Side-chain replacements in a minibinder against a CENP-V/GFA domain-containing protein

Our target is a bacterial CENP-V/GFA domain-containing protein.

Target sequence: MASGGCLCGRVTYETEAPLRDVVFCHCEQCRRQTGLYYAATAAPWDSLKITGQDDLRWYAASGFAHRGFCGTCGSALFWKPNDHPHVAILAGSLDETTTLKASCHIFTEQRPGYYGIEDGLPQFQRDHPGLPVDAG

Starting minibinder sequence: GGKTIRAEDLSPEERAEVERDLEEISSIFHNFSFYGMSEEEMRKLFHNMLDKVHPNFDREYVERYIDREMARQ

In silico complex, binder last:
């Protein structure tokens, strides 16, 4: 069981599904939303139980994905592809973070000049090259 | 249905728009690479996502795009 929410507590969520290791996204949209990079964990969308739906706002970031945030306090919470069965969750919104591990950095070609990456994790100039295809 | 829109009939600007959208859809799948699905399911979902923005677009062109993405990994 993992849980989290926005700064003001009006939007909360919980899931019993395991969380993906954290991916750090350095793209411009992520920077504009956070001031840095978006530290994304993930879970199946249908596993999330969300409370405070009236305060949860969605911004259509493109024709293919929405960004969820609290309409009262502004906390970023989710990046949700419109049709994909999973959602990315901003790891900083979690109640418990001590067992999360970071895995890699993506879109580092868009990283701004005011911070570096020195944690030794894999870096990809664009997306991670893997696809979600099971071995047969 | 509608009439199939062939990739060869697109203007350079229309082609660039389709290519940017294909890249974004591909990036979504890359971002969730640890969640397994069959290749058939991935291709079906990919087509569904593109069809919502570019209905009736050249299916063979999209299949070739997906094939290139599969070969990249």
């Amino acid at each position: 069981m993992a849980s989290g929410g926005c700064l003001c507590g009006r939007v909360t969520y919980e899931t019993e599904a395991p969380l993906r290791d954290v991916v750090f996204c350095h793209c411009e949209q992520c920077r504009r939303q956070t001031g840095l990079y978006y530290a994304a964990t993930a879970a199946p969308w249908d596993s999330l139980k969300i409370t405070g739906q009236d305060d949860l706002r969605w911004y259509a970031a493109s024709g293919f994905a929405h960004r969820g945030f609290c309409g009262t306090c502004g906390s970023a919470l989710f990046w949700k592809p419109n049709d994909h069965p999973h959602v990315a969750i901003l790891a900083g919104s979690l109640d418990e973070t001590t067992t999360l591990k970071a895995s890699c950095h993506i879109f580092t070609e868009q990283r701004p000049g005011y911070y570096g990456i020195e944690d030794g994790l894999p870096q990809f100039q664009r997306d991670h090259p893997g696809l979600p295809v099971d071995a047969g | 249905g509608g009439k199939t829109i062939r990739a060869e009939d697109l203007s350079p600007e229309e082609r660039a728009e389709v290519e940017r959208d294909l890249e974004e859809i591909s990036s979504i799948f890359h971002n969730f690479s640890f969640y397994g699905m069959s290749e058939e399911e991935m291709r079906k979902l990919f087509h569904n996502m593109l069809d919502k923005v570019h209905p009736n677009f050249d299916r063979e062109y999209v299949e070739r795009y997906i094939d290139r993405e599969m070969a990249r990994q």

The structures and outcomes we discuss are all predictions from a structural model, unverified by experiment.

Our first trial is I25V+K52R+V53I+R72E. Per the model, this combination probably lowers affinity for the target by a large margin. In the starting binder, Ile25 on helix 1 and Val53 on helix 2 rest against the target's Phe64, while Lys52 and Arg72 form salt bridges with the target's Asp83 and Asp127. The variant cannot be placed reliably, so we have no new contacts to inspect. Glutamate at position 72 might repel Asp127, but we cannot single out any replacement. The starting design remains our parent sequence, the best so far.

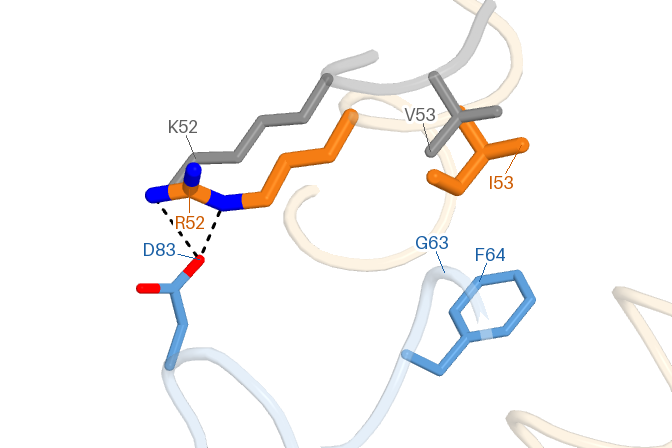
V53I and K52R are shown near the target's Gly63, Phe64 and Asp83, with old side chains in gray, new ones in orange and target residues in blue. Dashes in these pictures mark polar contacts in a single prediction; only those that persist from model to model count as bonds in the text.

As for N31F, the binder ends up with better predicted binding. Asn31, on helix 1, offers only a backbone hydrogen bond to the target's Arg20. Phenylalanine keeps that bond and settles against the target's Arg20, Val23, Ala40, Trp79, Ala88 and Ile106. The ring apparently covers a largely hydrophobic patch that the small, polar asparagine leaves unused. That seems to outweigh the packing lost between binder Ile28 and target Phe64, and between binder Lys52 and target Asp83. We carry N31F forward.

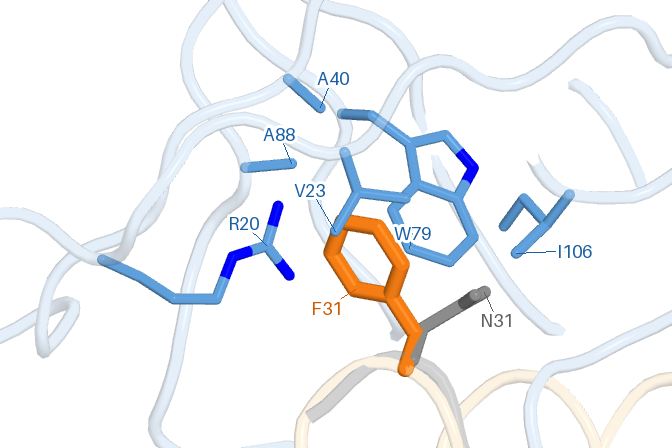
N31F is shown among the target's Arg20, Val23, Ala40, Trp79, Ala88 and Ile106.

In silico, the L50F variant's affinity is on par with that of the parent sequence. Leu50, on the binder's helix 2, only grazes the target's Phe64, and phenylalanine there makes no lasting contact with the target. An extra ring probably has little to offer at the fringe of the interface, and we keep leucine.

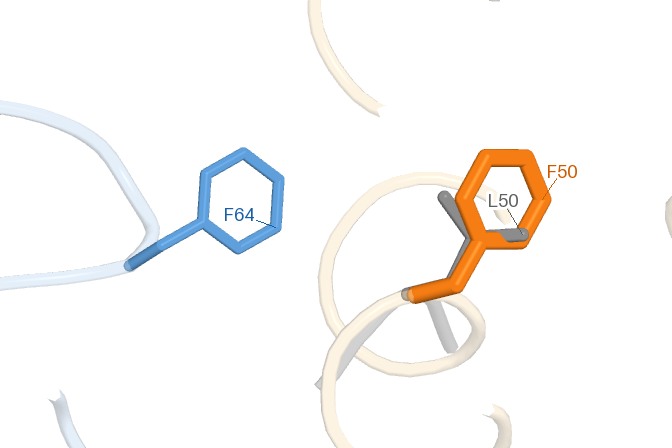
L50F is shown with the target's Phe64.

Next comes S26A+F34E+Y35F+M70R, and its predicted effect on binding is favorable. On helix 1, Ala26 brushes the target's Leu131, where serine has no regular partner, and Glu34 lies against the target's Arg20 just as phenylalanine does. Phe35 retains tyrosine's packing against the target's Arg20, Ala42, Ala43 and His86, but without the hydroxyl it gives up hydrogen bonds to the backbone of those alanines. On helix 3, Arg70 reaches the target's Leu131, whereas Met70 makes no consistent contact in the parent sequence. Binder Lys52 also regains its packing against target Asp83.

Alanine may steady the helix, and glutamate may suit the positive charge of Arg20, but the credit belongs to the group. All four replacements enter the parent sequence.

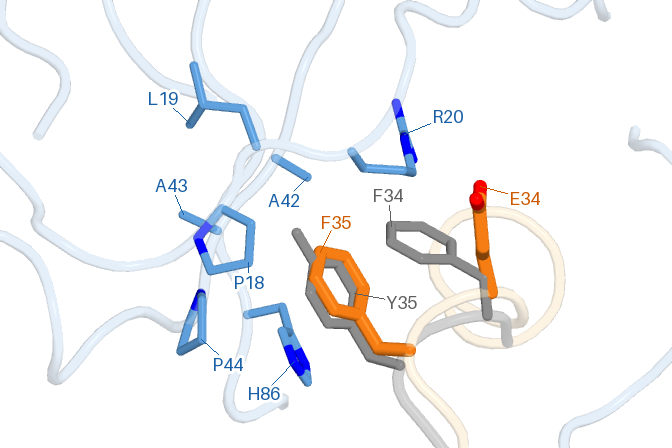
Y35F and F34E are shown with target residues including Arg20, Ala42, Ala43 and His86.

The I25L variant should, by prediction, bind the target more tightly than the parent sequence. Both side chains lean on the target's Phe64, so the local contacts do not explain the gain. Elsewhere, binder Ser27 now meets target Phe107, and binder Arg72 meets target Pro129. Leucine branches farther from the backbone and generally suits a helix better than isoleucine, so it may let helix 1 seat more comfortably. We adopt I25L.

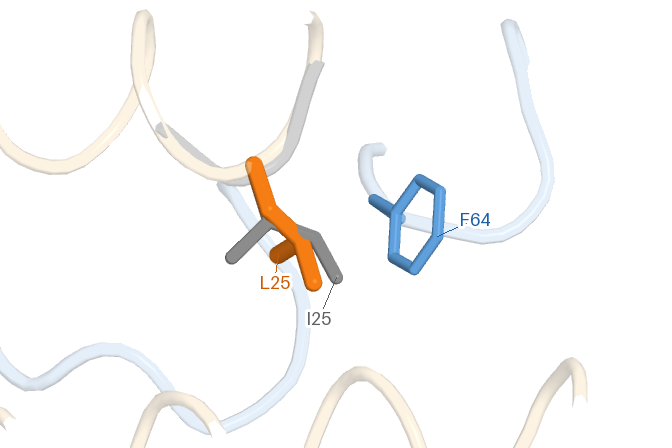
I25L is shown beside the target's Phe64.

H30M leaves the binder's modelled hold on the target about as it was. His30, on helix 1, lies along the target's loop at Asp127, His128 and Pro129, and methionine keeps all of these but Pro129. Binder Ser27 gains a hydrogen bond to Asp127, while binder Arg72 loses both its salt bridge to that residue and its contact with Pro129. These changes may cancel, or each may matter little. His30 stays.

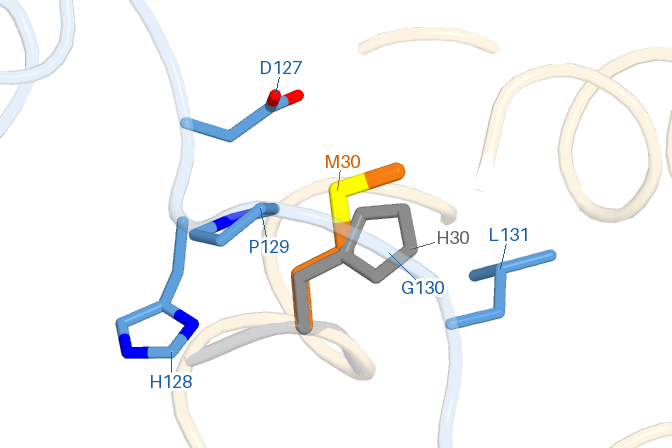
H30M is shown along the target's Asp127, His128, Pro129, Gly130 and Leu131.

Now we take D21S+F31M+L45M+M49E. Per the model, it probably lowers affinity sharply. On helix 1, Ser21 still touches the target's Phe64, as aspartate does. Met31 keeps the backbone hydrogen bond and reaches the target's Val23, Ala40 and Trp79, but loses the ring's packing against Arg20, Ala88 and Ile106. On helix 2, Leu45 rests on the target's Asp83 and His84, whereas Met45 merely skims His84. Glu49 replaces a loosely engaged methionine and presses against the target's Phe64 and Asp83, bringing negative charges together.

Thinner packing and charge repulsion are both plausible causes, and this trial cannot separate them. We keep none of these replacements.

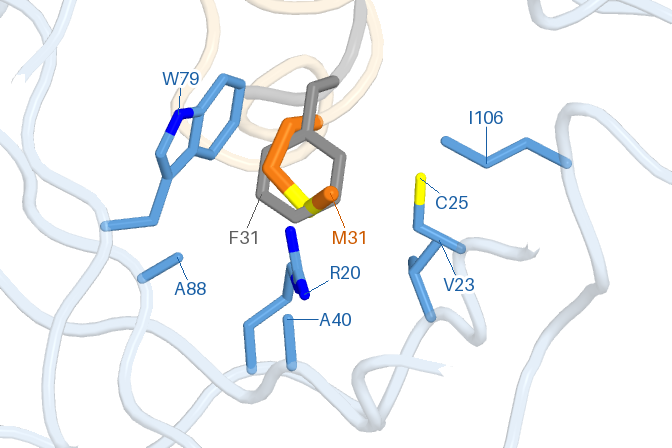
F31M is shown with target residues including Arg20, Val23, Ala40, Trp79, Ala88 and Ile106.

As for L25M+F31A+L45A+R72K, the binder ends up binding far worse in the prediction. Met25 preserves leucine's contact with the target's Phe64. Ala31, however, retains only the backbone hydrogen bond to the target's Arg20, leaving the hydrophobic patch uncovered. Ala45 no longer reaches the target's Asp83 and His84, and Lys72 does not maintain arginine's contacts with the target's Asp127 and Pro129. Cutting bulky side chains back to methyl groups is a likely cost, although no replacement is isolated here. The parent sequence stands.

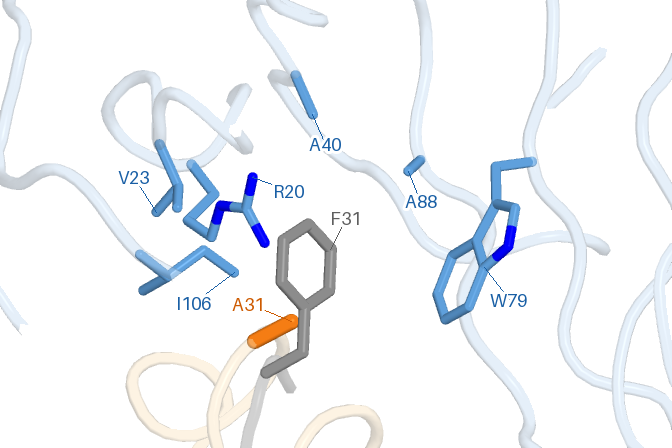
F31A is shown facing the target's Arg20, Val23, Ala40, Trp79, Ala88 and Ile106.

In silico, the L25I+I28Q+F32S+R72K variant's affinity declines steeply relative to the parent sequence. No trustworthy bound arrangement emerges, so we reason from what is removed. Ile28 and Phe32, a turn apart on helix 1, both sit against the target's Trp79, Pro81 and His84, and Phe32 extends to Ala42, His86 and Val87. Polar glutamine and small serine probably cover this surface of rings and nonpolar groups poorly. The variant also undoes I25L and replaces Arg72, so the blame may be shared. We set it aside.

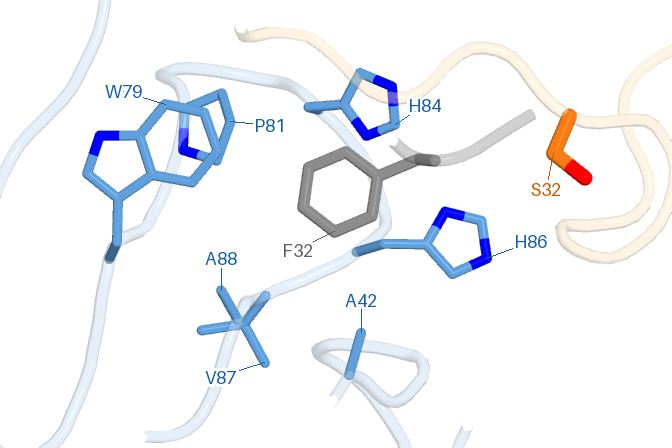
F32S, overlaid on the pose of the parent sequence, is shown with the target's Ala42, Trp79, Pro81, His84, His86, Val87 and Ala88.

For F29M against this target, the prediction is essentially no effect. Phe29, on helix 1, rests against the target's His84, while methionine only brushes His84 and Leu131. Binder Met49 gains packing against the target's Phe64 and Pro81, and binder Arg72 again lets go of the target's Asp127 and Pro129. Neither this ring nor that salt bridge appears indispensable. We stay with Phe29.

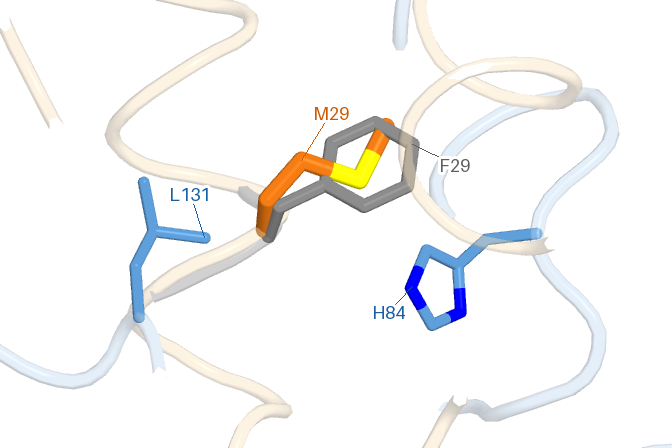
F29M is shown with the target's His84 and Leu131.

The M37R variant is expected to bind the target less tightly than the parent sequence. Position 37 lies in the binder's loop after helix 1, and both side chains contact the target's Pro85. Nearby, binder Leu45 loses target Asp83 while binder Met49 picks up target His84. A nonpolar side chain may suit the proline ring better than a charged one, but the contacts give no clear explanation. We retain Met37.

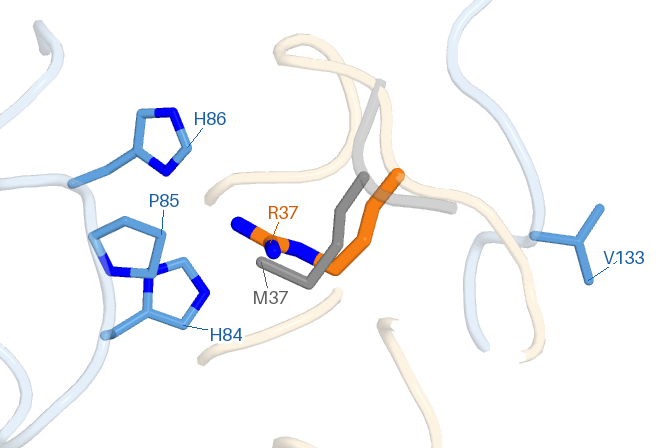
M37R is shown near the target's His84, Pro85, His86 and Val133.

Q73R leaves the binder's predicted hold on the target much the same as that of the parent sequence. This is the binder's C-terminal residue. Glutamine glances off the target's Pro129, and arginine adds equally faint contacts with Gly130 and Leu131. A chain end is often mobile, which may be why the longer reach earns nothing. The replacement is not carried forward.

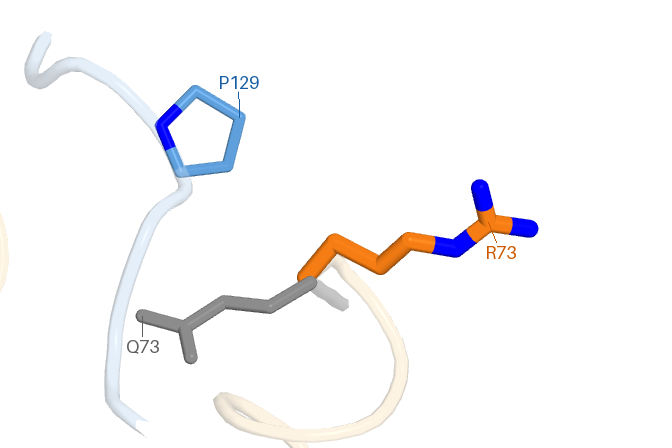
Q73R is shown beside the target's Pro129.

Per the model, F35V probably lowers affinity for the target. Phe35, near the end of helix 1, spans the target's Arg20, Ala42, Ala43 and His86. Valine keeps Arg20 and His86 but falls short of the alanines. Binder Ile28 also loses target His84, and binder Glu34 loses target Arg20. Since valine is nonpolar too, we infer that this site needs a ring's reach as well as its hydrophobicity. Phe35 remains.

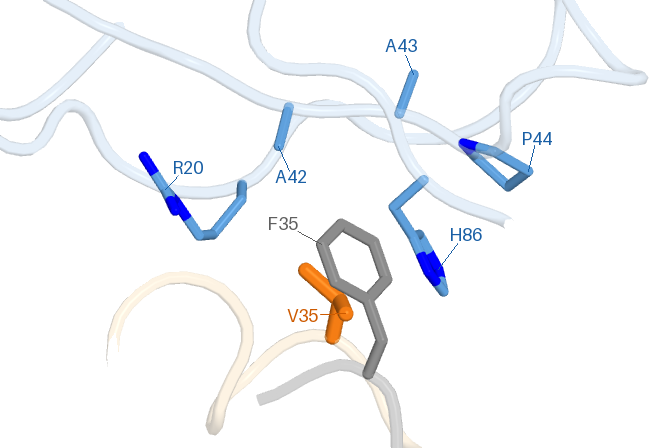
F35V is shown with the target's Arg20, Ala42, Ala43, Pro44 and His86.

As for D21P, the binder ends up with far worse computed binding. Asp21 touches the target's Phe64 from within helix 1, and the proline variant has no dependable placement on the target. Proline lacks the backbone amide hydrogen that a helix uses for hydrogen bonding, so it probably distorts the very helix that carries most of the interface. We keep Asp21.

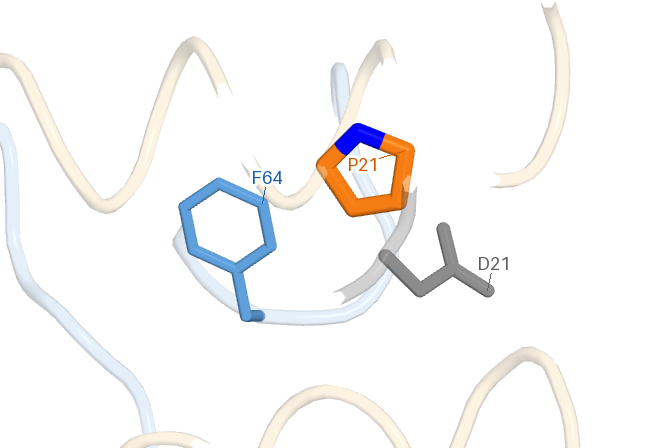
D21P is shown with the target's Phe64.

In silico, the F31L variant's affinity declines relative to the parent sequence. Leucine maintains the backbone hydrogen bond to the target's Arg20 and still meets Val23 and Trp79, but gives up packing against Arg20, Ala40, Ala88 and Ile106. Asparagine, methionine, alanine and leucine all cover less of this patch than phenylalanine, which suggests that a broad, flat side chain fits it best. Phe31 stays in place.

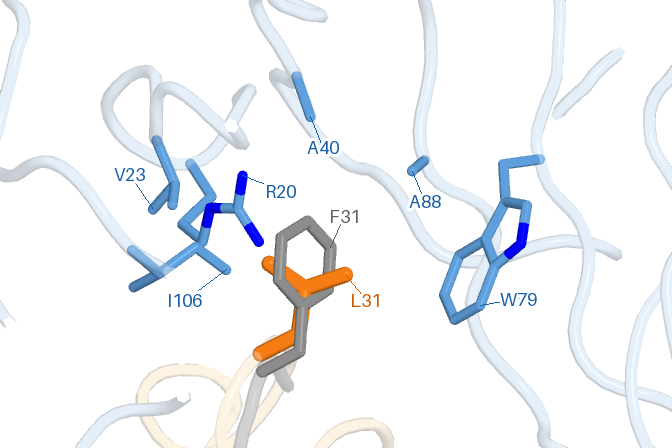
F31L is shown among the target's Arg20, Val23, Ala40, Trp79, Ala88 and Ile106.

For E24L, the predicted effect on binding is unfavorable. Glu24, on helix 1, lies against the target's Phe64 and forms a hydrogen bond with its Ser62. Leucine preserves the packing but cannot make that bond, which is the likeliest reason for the decline. The salt bridge from binder Arg72 to target Asp127 also disappears, though we have seen it go before without a net penalty. We keep Glu24.

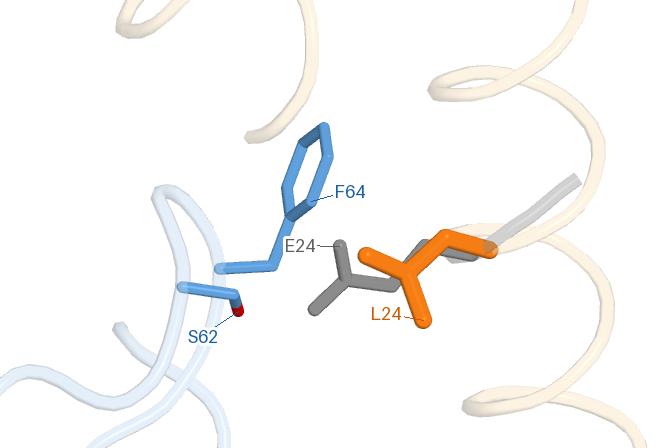
E24L is shown beside the target's Ser62 and Phe64.

The best design overall is therefore the one from the fifth trial, carrying I25L+S26A+N31F+F34E+Y35F+M70R. It is predicted to bind far better than the starting design, and its interface is modelled with confidence.

Final sequence: GGKTIRAEDLSPEERAEVERDLEELASIFHFFSEFGMSEEEMRKLFHNMLDKVHPNFDREYVERYIDRERARQ

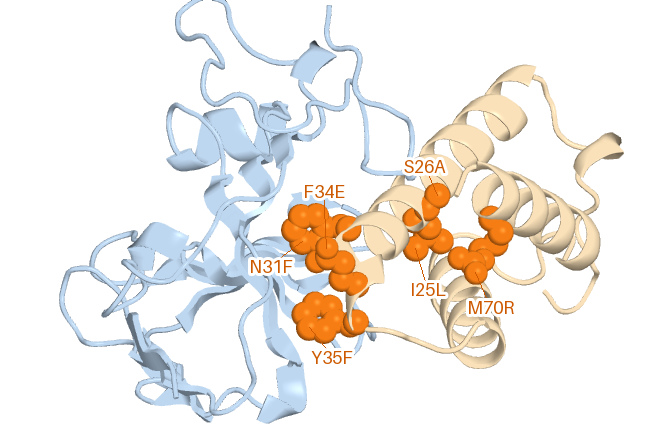
The whole final complex is shown with the target in pale blue, the binder in pale orange and the side chains that differ from the start as orange spheres.

So what does this target want from a binder? The predictions favor an unbroken helix 1 that presents large nonpolar side chains to the surface around the target's Trp79. The clearest cases are binder Phe31, over the target's Val23, Ala40, Trp79, Ala88 and Ile106, and binder Phe35, reaching the target's Ala42 and Ala43. Each does better than a smaller aliphatic residue. Binder Ile28 and Phe32 appear to complete this face, supported by Leu45 on helix 2, although that evidence comes from combined replacements.

Around this core, the predictions favor binder Leu25 against target Phe64, a hydrogen-bonding partner such as Glu24 for target Ser62, and methionine over arginine at binder position 37. Positions 29, 30, 50 and 73 tolerate the replacements tried without gaining from them. The predictions argue against proline within helix 1, against shrinking the central nonpolar side chains and, more tentatively, against making them polar or placing negative charge beside the target's Asp83 or Asp127.